# Designing a minibinder against a Kribbella sigma factor

How can a small helical protein hold a surface that mixes grease with charge? The site considered here lay on an RNA polymerase sigma-70 factor (ECF subfamily) from Kribbella, possibly a single domain of it. A loop offered tryptophan, leucine and proline, while a helix and strands nearby carried arginines and acids. A binder had to cover the nonpolar groups without burying unpaired charges.

All structures and binding effects described here were computed, not measured.

Target sequence: MRHDRLVRRFAAACESGDARVLESLLAADVVLVSDSGGWALAPLRPVHGSADAARIVAHLLRPGAELTVESVNGRSGLVVRRGGRAEAVLGMSVAGRRVSELWIVLNPDKLTRWHQLSPPRG

Starting binder, 67 residues: MREEIEAAYERLRRAFERLTGEEEKEWFRRARRSFEAFLRGVYERLSGLSPEEFLSDLEFAIELLER

Backbone model:
């Protein structure tokens, strides 16, 4: 099982809304970094450890969020949207069968290219 | 919802009064920016987050700081 497969499992875990399920897919020494400068109140320092990282990920995945697996920096990642508007983009690194690093982009100005666009109409 | 957000922000502000680190100060500046946008009625447009999501963020930030 490699990067894409684990990312899809992570997406399913995110959709469950259960931080314990998310935690099971994270390395014990996982590092979560959020892209600072957004409007969401995300941690400013790297977060270490699967329990704390899972709790933060679960918090950032708002009720009603829609997740899709898409290419992020050339590898599978997650795009979190609500009503077509991107709220977060997650990149991940994999070690063995678990996620070892998470990057979360929350800055609305950096999310504009990820919004789901409809064909032009009025 | 406004009353709940104001109460949560006040709790967060009080937690920050005892913090002197540069990272904590930066976090407070972001929370203050968000709260000011909320009071002006522009938070959702600027952030992409609903008032309910803002309240949830404030409560989560308080939880992280009070440990």
């Amino acid at each position: 099982m490699r990067h894409d497969r684990l990312v899809r499992r992570f997406a399913a875990a995110c959709e469950s809304g259960d931080a314990r399920v998310l935690e099971s897919l994270l390395a014990a020494d996982v590092v979560l970094v959020s892209d600072s400068g957004g409007w969401a109140l995300a941690p400013l320092r790297p977060v270490h450890g699967s329990a704390d990282a899972a709790r933060i990920v679960a918090h950032l995945l708002r009720p009603g969020a829609e997740l899709t697996v898409e290419s992020v920096n050339g590898r599978s990642g997650l795009v979190v949207r609500r009503g077509g508007r991107a709220e977060a983009v997650l990149g991940m690194s994999v070690a063995g069968r678990r996620v070892s690093e998470l990057w979360i982009v929350l800055n609305p100005d950096k999310l504009t290219r990820w919004h789901q666009l409809s064909p032009p109409r009025g | 919802m406004r009353e709940e957000i104001e109460a949560a922000y006040e709790r967060l502000r009080r937690a920050f009064e005892r913090l002197t680190g540069e990272e904590e100060k930066e976090w407070f500046r972001r929370a203050r920016r968000s709260f000011e946008a909320f009071l002006r009625g522009v938070y959702e447009r600027l952030s992409g987050l609903s008032p309910e999501e803002f309240l949830s963020d404030l409560e989560f930030a308080i939880e992280l700081l009070e440990r």

Every mutation was made in the binder and compared with the baseline, meaning the best design up to that point.

## 1. D57N

Asp57, in binder helix 4, formed a salt bridge with target Arg62, hydrogen-bonded to His59 and the Leu41 backbone, and rested against Leu41. According to the prediction, the D57N variant bound worse than the baseline. It found no reliable pose. Asparagine has nearly the same shape, so the missing charge probably mattered.

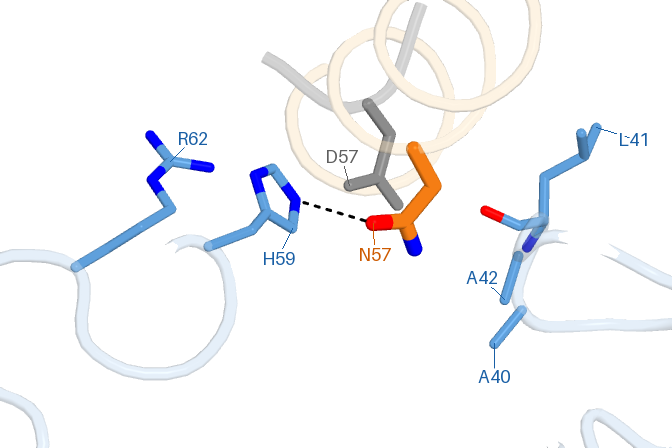
D57N near target Leu41, His59 and Arg62, with the old side chain gray, the new one orange and target residues blue. Only one of the repeated predictions is pictured each time, with dashes for its possible hydrogen bonds; only those that persist from model to model count as bonds in the text.

## 2. L46W

Leu46, in binder helix 3, lay against target Trp39. For the L46W variant, predicted affinity declined. Its placement became uncertain, perhaps because a second indole was too bulky beside the target's own.

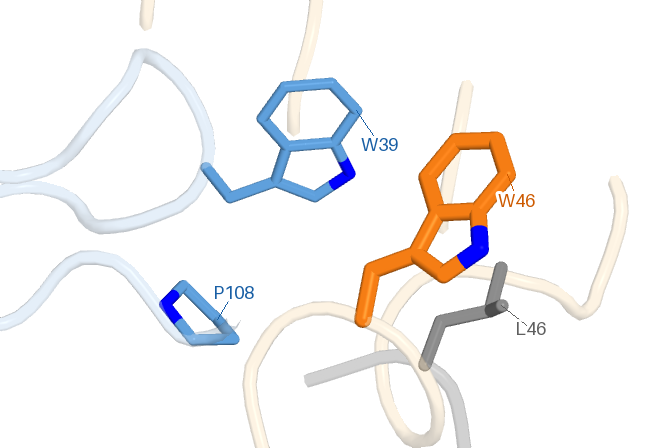
L46W with target Trp39 and Pro108.

## 3. L58Q

Leu58, in binder helix 4, touched target Leu41. The L58Q change seemed to hurt predicted binding. No dependable complex emerged, and a polar amide was plausibly a poor neighbor for leucine.

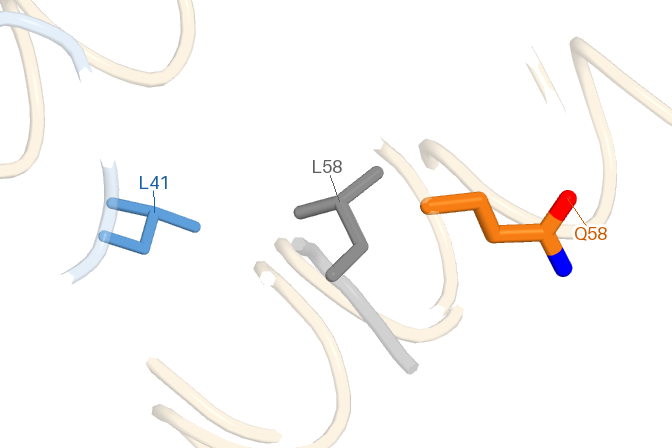
L58Q laid onto the earlier pose, beside target Leu41.

## 4. E26Q

Glu26, in binder helix 2, had no lasting target contact. Predicted binding after E26Q was about the same, and the baseline stayed. Glutamine also found no steady partner, suggesting that this charge mattered little.

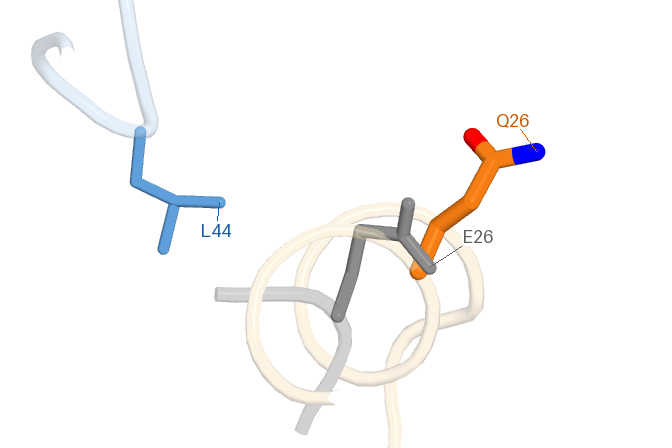
E26Q near target Leu44.

## 5. L64E

Leu64, in binder helix 4, leaned on target Pro43. With L64E, the binder's predicted engagement was greatly enhanced, and this variant became the baseline.

Glu64 formed a salt bridge with target Arg55, which binder Arg67 now also touched. Binder Glu53 gained a bridge to target Arg62, while binder Glu24 lost one to target Arg45. Pairing with the arginine was apparently worth more than a nonpolar contact with proline.

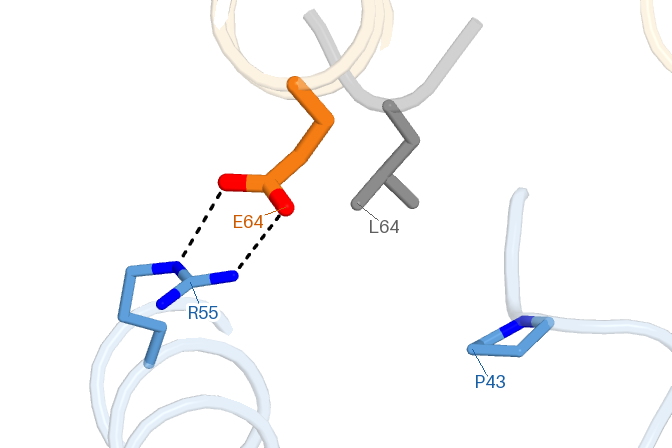
L64E with target Pro43 and Arg55.

## 6. E64W

The binder's Glu64 was now paired with target Arg55. The computed verdict on E64W was a loss. Tryptophan lay against target Val47, Asp52 and Ile56, but that packing evidently could not replace the ion pair.

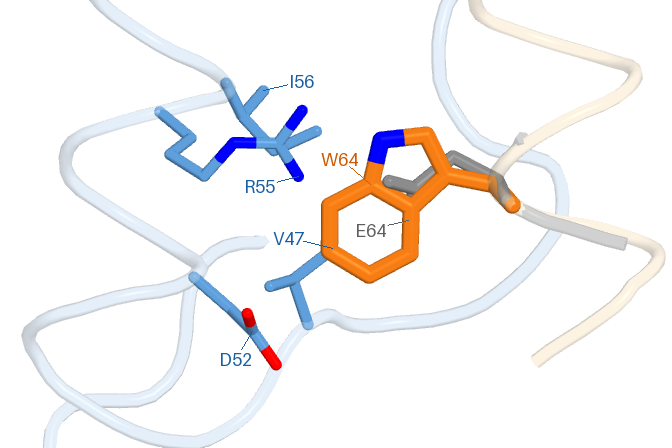
E64W with target Val47, Asp52, Arg55 and Ile56, the old binder laid onto the new pose.

## 7. E64D

E64D shortened the acid that bridged to target Arg55 by one methylene. The prediction had this variant binding worse than the baseline. Aspartate only grazed target Pro43 and Leu44, and the bridge was gone. The position seemed to need reach as well as charge.

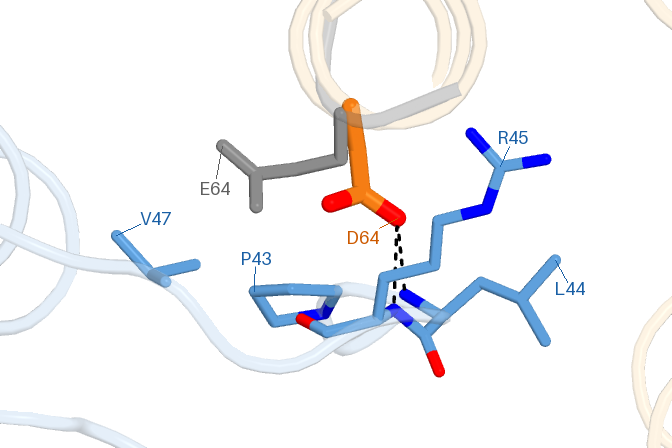
E64D with target Pro43, Leu44, Arg45 and Val47, the old binder laid onto the new pose.

## 8. L58I

In this baseline, binder Leu58 only brushed target Leu41. For the L58I variant, predicted affinity improved, and the mutation was carried forward.

Isoleucine touched just as lightly. However, binder Phe54 now met target Leu41, while binder Ala31 lost that contact and Asp57 lost its backbone hydrogen bond. Branching nearer the backbone may have adjusted the local packing while keeping it nonpolar.

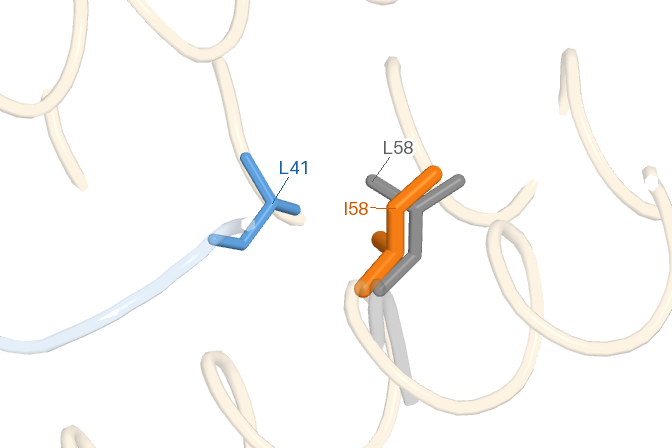
L58I beside target Leu41.

## 9. L46K

L46K put a charged residue where binder Leu46 met target Trp39. The change seemed to hurt predicted binding badly. Lysine still reached the ring, but binder Leu49 lost its hold on target Ala40 and Glu87. Taken with L46W, this suggested a need for a medium-sized nonpolar side chain.

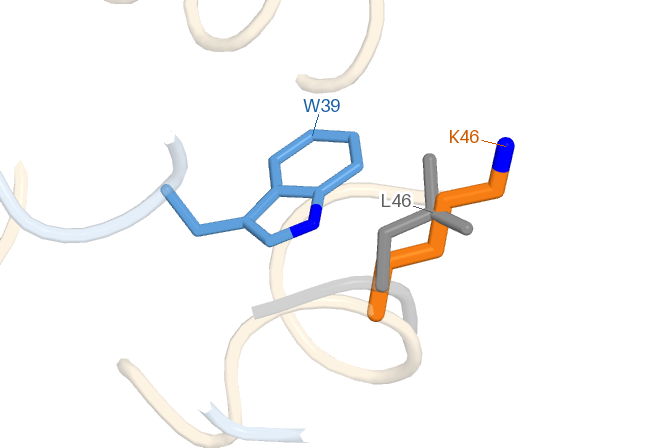
L46K beside target Trp39.

## 10. L49R

Leu49, in the loop between binder helices 3 and 4, rested on target Ala40 and Glu87. Predicted binding after L49R was much weaker. No trustworthy pose was found. Although arginine might have paired with target Glu87, it may have been too long, or repelled by target Arg62.

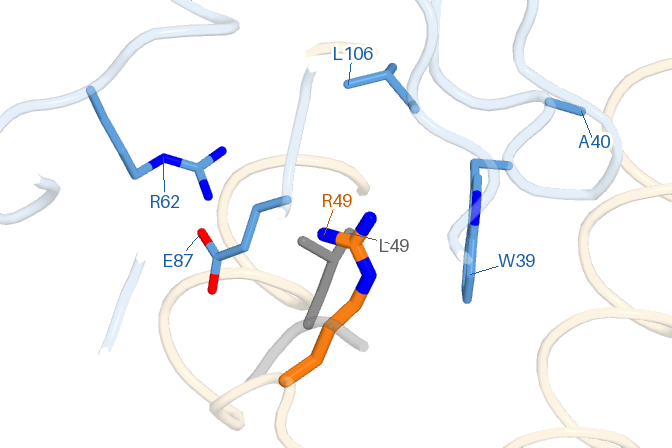
L49R with target Trp39, Ala40, Arg62, Glu87 and Leu106.

## 11. W27Y

Trp27, in binder helix 2, covered target Leu41 and Leu44 and hydrogen-bonded to the Ala42 backbone. Taking on W27Y impaired the binder's predicted engagement. Tyrosine kept both leucine contacts but bonded to the target's Leu41 backbone instead, and binder Phe54 left Leu41. The smaller ring probably fitted this loop less well.

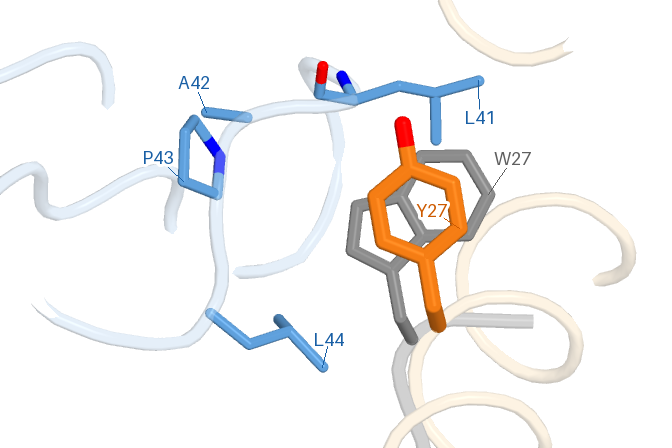
W27Y with target Leu41, Ala42, Pro43 and Leu44.

## 12. R33I

Arg33, in binder helix 2, lay against target Trp39. For R33I, the computed verdict was a heavy loss. Isoleucine still touched the ring, but binder Leu49, Phe54 and Phe60 each lost a contact. Arginine can make a cation–π interaction with indole, which a hydrocarbon could not have replaced, though that explanation remained an inference.

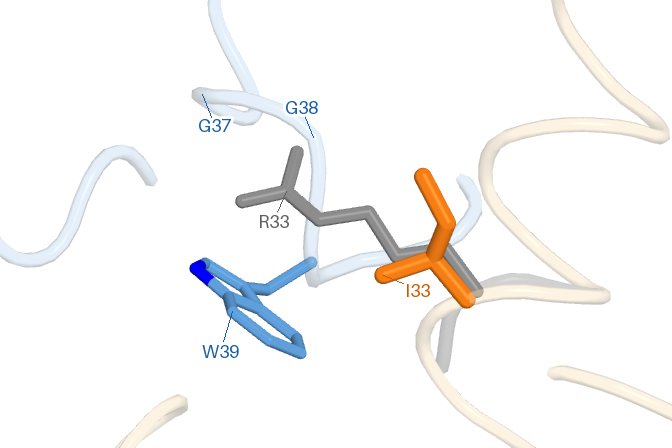
R33I with target Gly37, Gly38 and Trp39.

## 13. I58W

Binder Ile58 made only light contact with target Leu41. According to the prediction, the I58W variant bound far worse than the baseline. It had no credible docking arrangement. The light contact had apparently not meant spare room, and only compact aliphatic residues had suited this position.

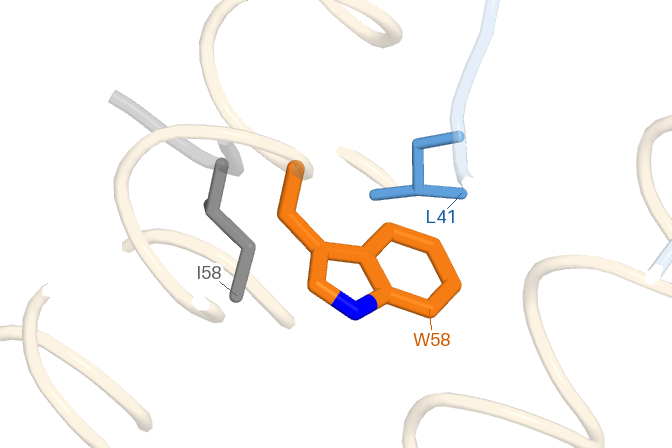
I58W beside target Leu41.

## 14. A37V

Ala37, in binder helix 2, just reached target Trp39. For the A37V variant, predicted affinity declined steeply. The complex could not be modelled with confidence. Two extra methyl groups may have crowded the tryptophan or strained the binder's helix.

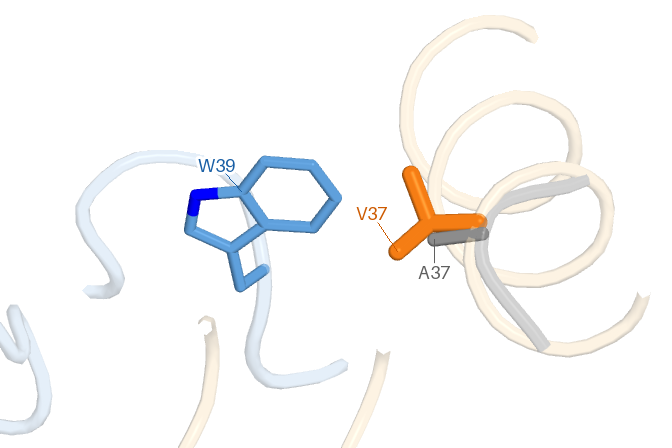
A37V laid onto the earlier pose, beside target Trp39.

## 15. D57Y

Binder Asp57 still touched target Leu41, hydrogen-bonded to His59 and paired with Arg62. The D57Y change seemed to do great harm to predicted binding. No reliable pose resulted. Like asparagine, tyrosine lacked the negative charge, and its bulk probably added to the problem.

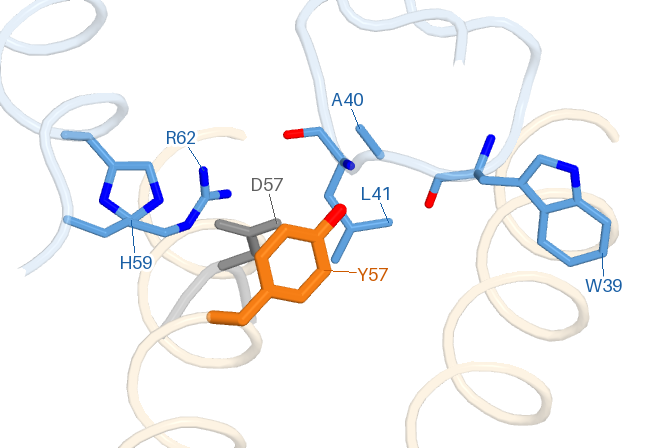
D57Y laid onto the earlier pose, with target Leu41, His59 and Arg62.

## 16. F16Y

Phe16, in binder helix 1, made no persistent contact with the target. Predicted binding after F16Y was stronger, so this variant became the baseline.

Tyrosine also stayed clear of the target. The only new feature was binder Glu64 lying near the like charge of target Asp52, so the contacts did not explain the gain. An effect on the binder's own fold was possible.

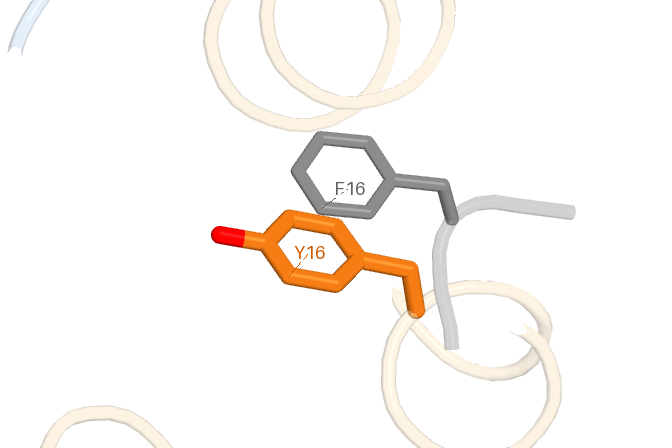
F16Y, with no target residue close enough to be drawn.

## 17. L49R

L49R was made again, now alongside Tyr16, replacing the leucine that touched target Ala40 and Glu87. With it, predicted engagement was severely impaired. Arginine kept only the Ala40 contact, and binder Asp57 lost its salt bridge to target Arg62. The added positive charge may have disturbed that neighboring pair.

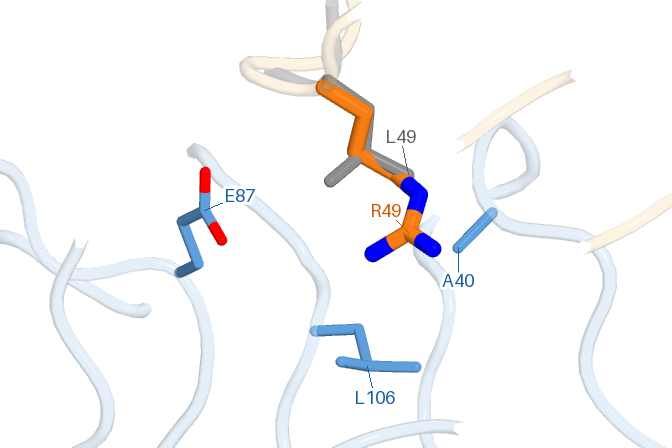
L49R with target Ala40, Glu87 and Leu106.

## 18. W27Y

W27Y was also repeated on this baseline, where binder Trp27 spanned target Leu41 and Leu44 and bonded to the Ala42 backbone. The computed verdict was a loss. Tyrosine touched both leucines but made no backbone hydrogen bond, and binder Phe54 again left target Leu41. Both comparisons suggested that the indole's size and bonding geometry mattered.

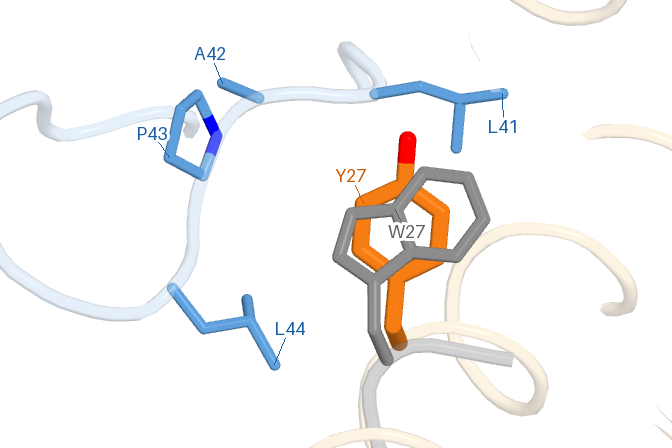
W27Y with target Leu41, Ala42, Pro43 and Leu44.

## 19. L49V

L49V shortened the binder side chain that met target Ala40 and Glu87, keeping it nonpolar. The prediction had this variant binding far worse than the baseline. Valine made no sustained target contact. Leucine appeared to supply the necessary reach without arginine's charge.

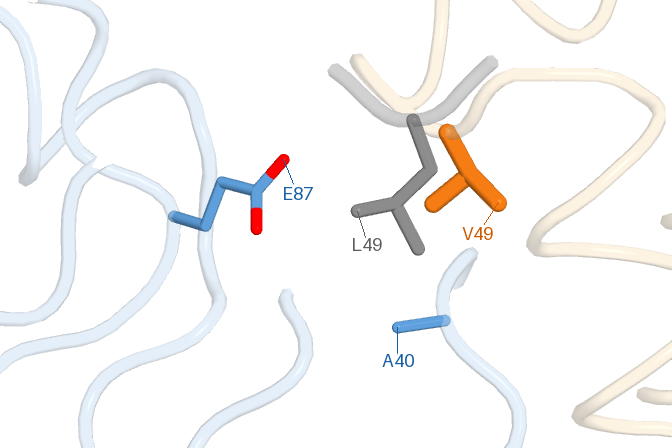
L49V with target Ala40 and Glu87.

## The resulting design

The best design carried L64E, L58I and F16Y. It was predicted to bind far better than the starting binder, with a confidently modelled interface.

Final sequence: MREEIEAAYERLRRAYERLTGEEEKEWFRRARRSFEAFLRGVYERLSGLSPEEFLSDIEFAIEELER

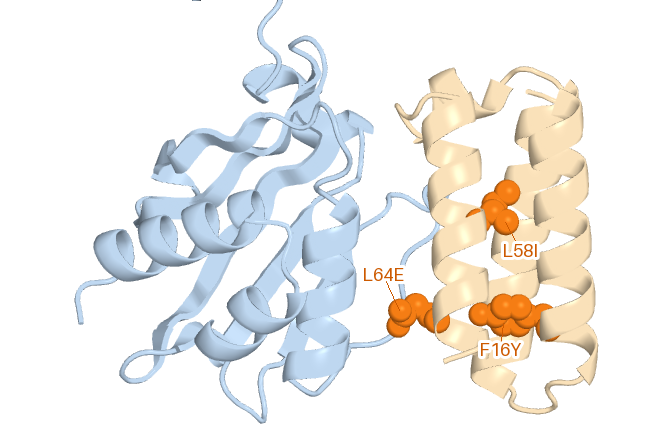
The final complex, with the target pale blue, the binder pale orange and side chains that differ from the start as orange spheres.

## What this target wants from a binder

The predictions favored closely fitted side chains along the target loop from Trp39 to Leu44. Binder Arg33, a small Ala37 and a medium-sized Leu46 surrounded target Trp39, while binder Leu49 reached target Ala40 and Glu87. Tryptophan at binder position 27 covered both loop leucines and bonded to the backbone. Isoleucine was preferred at 58 and, away from the interface and for unclear reasons, tyrosine at 16.

Toward the target's arginines, the predictions favored well-placed acids: binder Asp57 for target Arg62 and His59, and the longer Glu64 for target Arg55. Binder Glu23, Glu53, Phe54, Phe60 and Arg67 also contributed contacts, but their preferences went untested.

The changes to avoid, by these predictions, were removing the charge at binder positions 33, 57 or 64, shortening 27, 49 or 64, adding bulk at 37, 46 or 58, and placing polar or charged groups at 46, 49 or 58.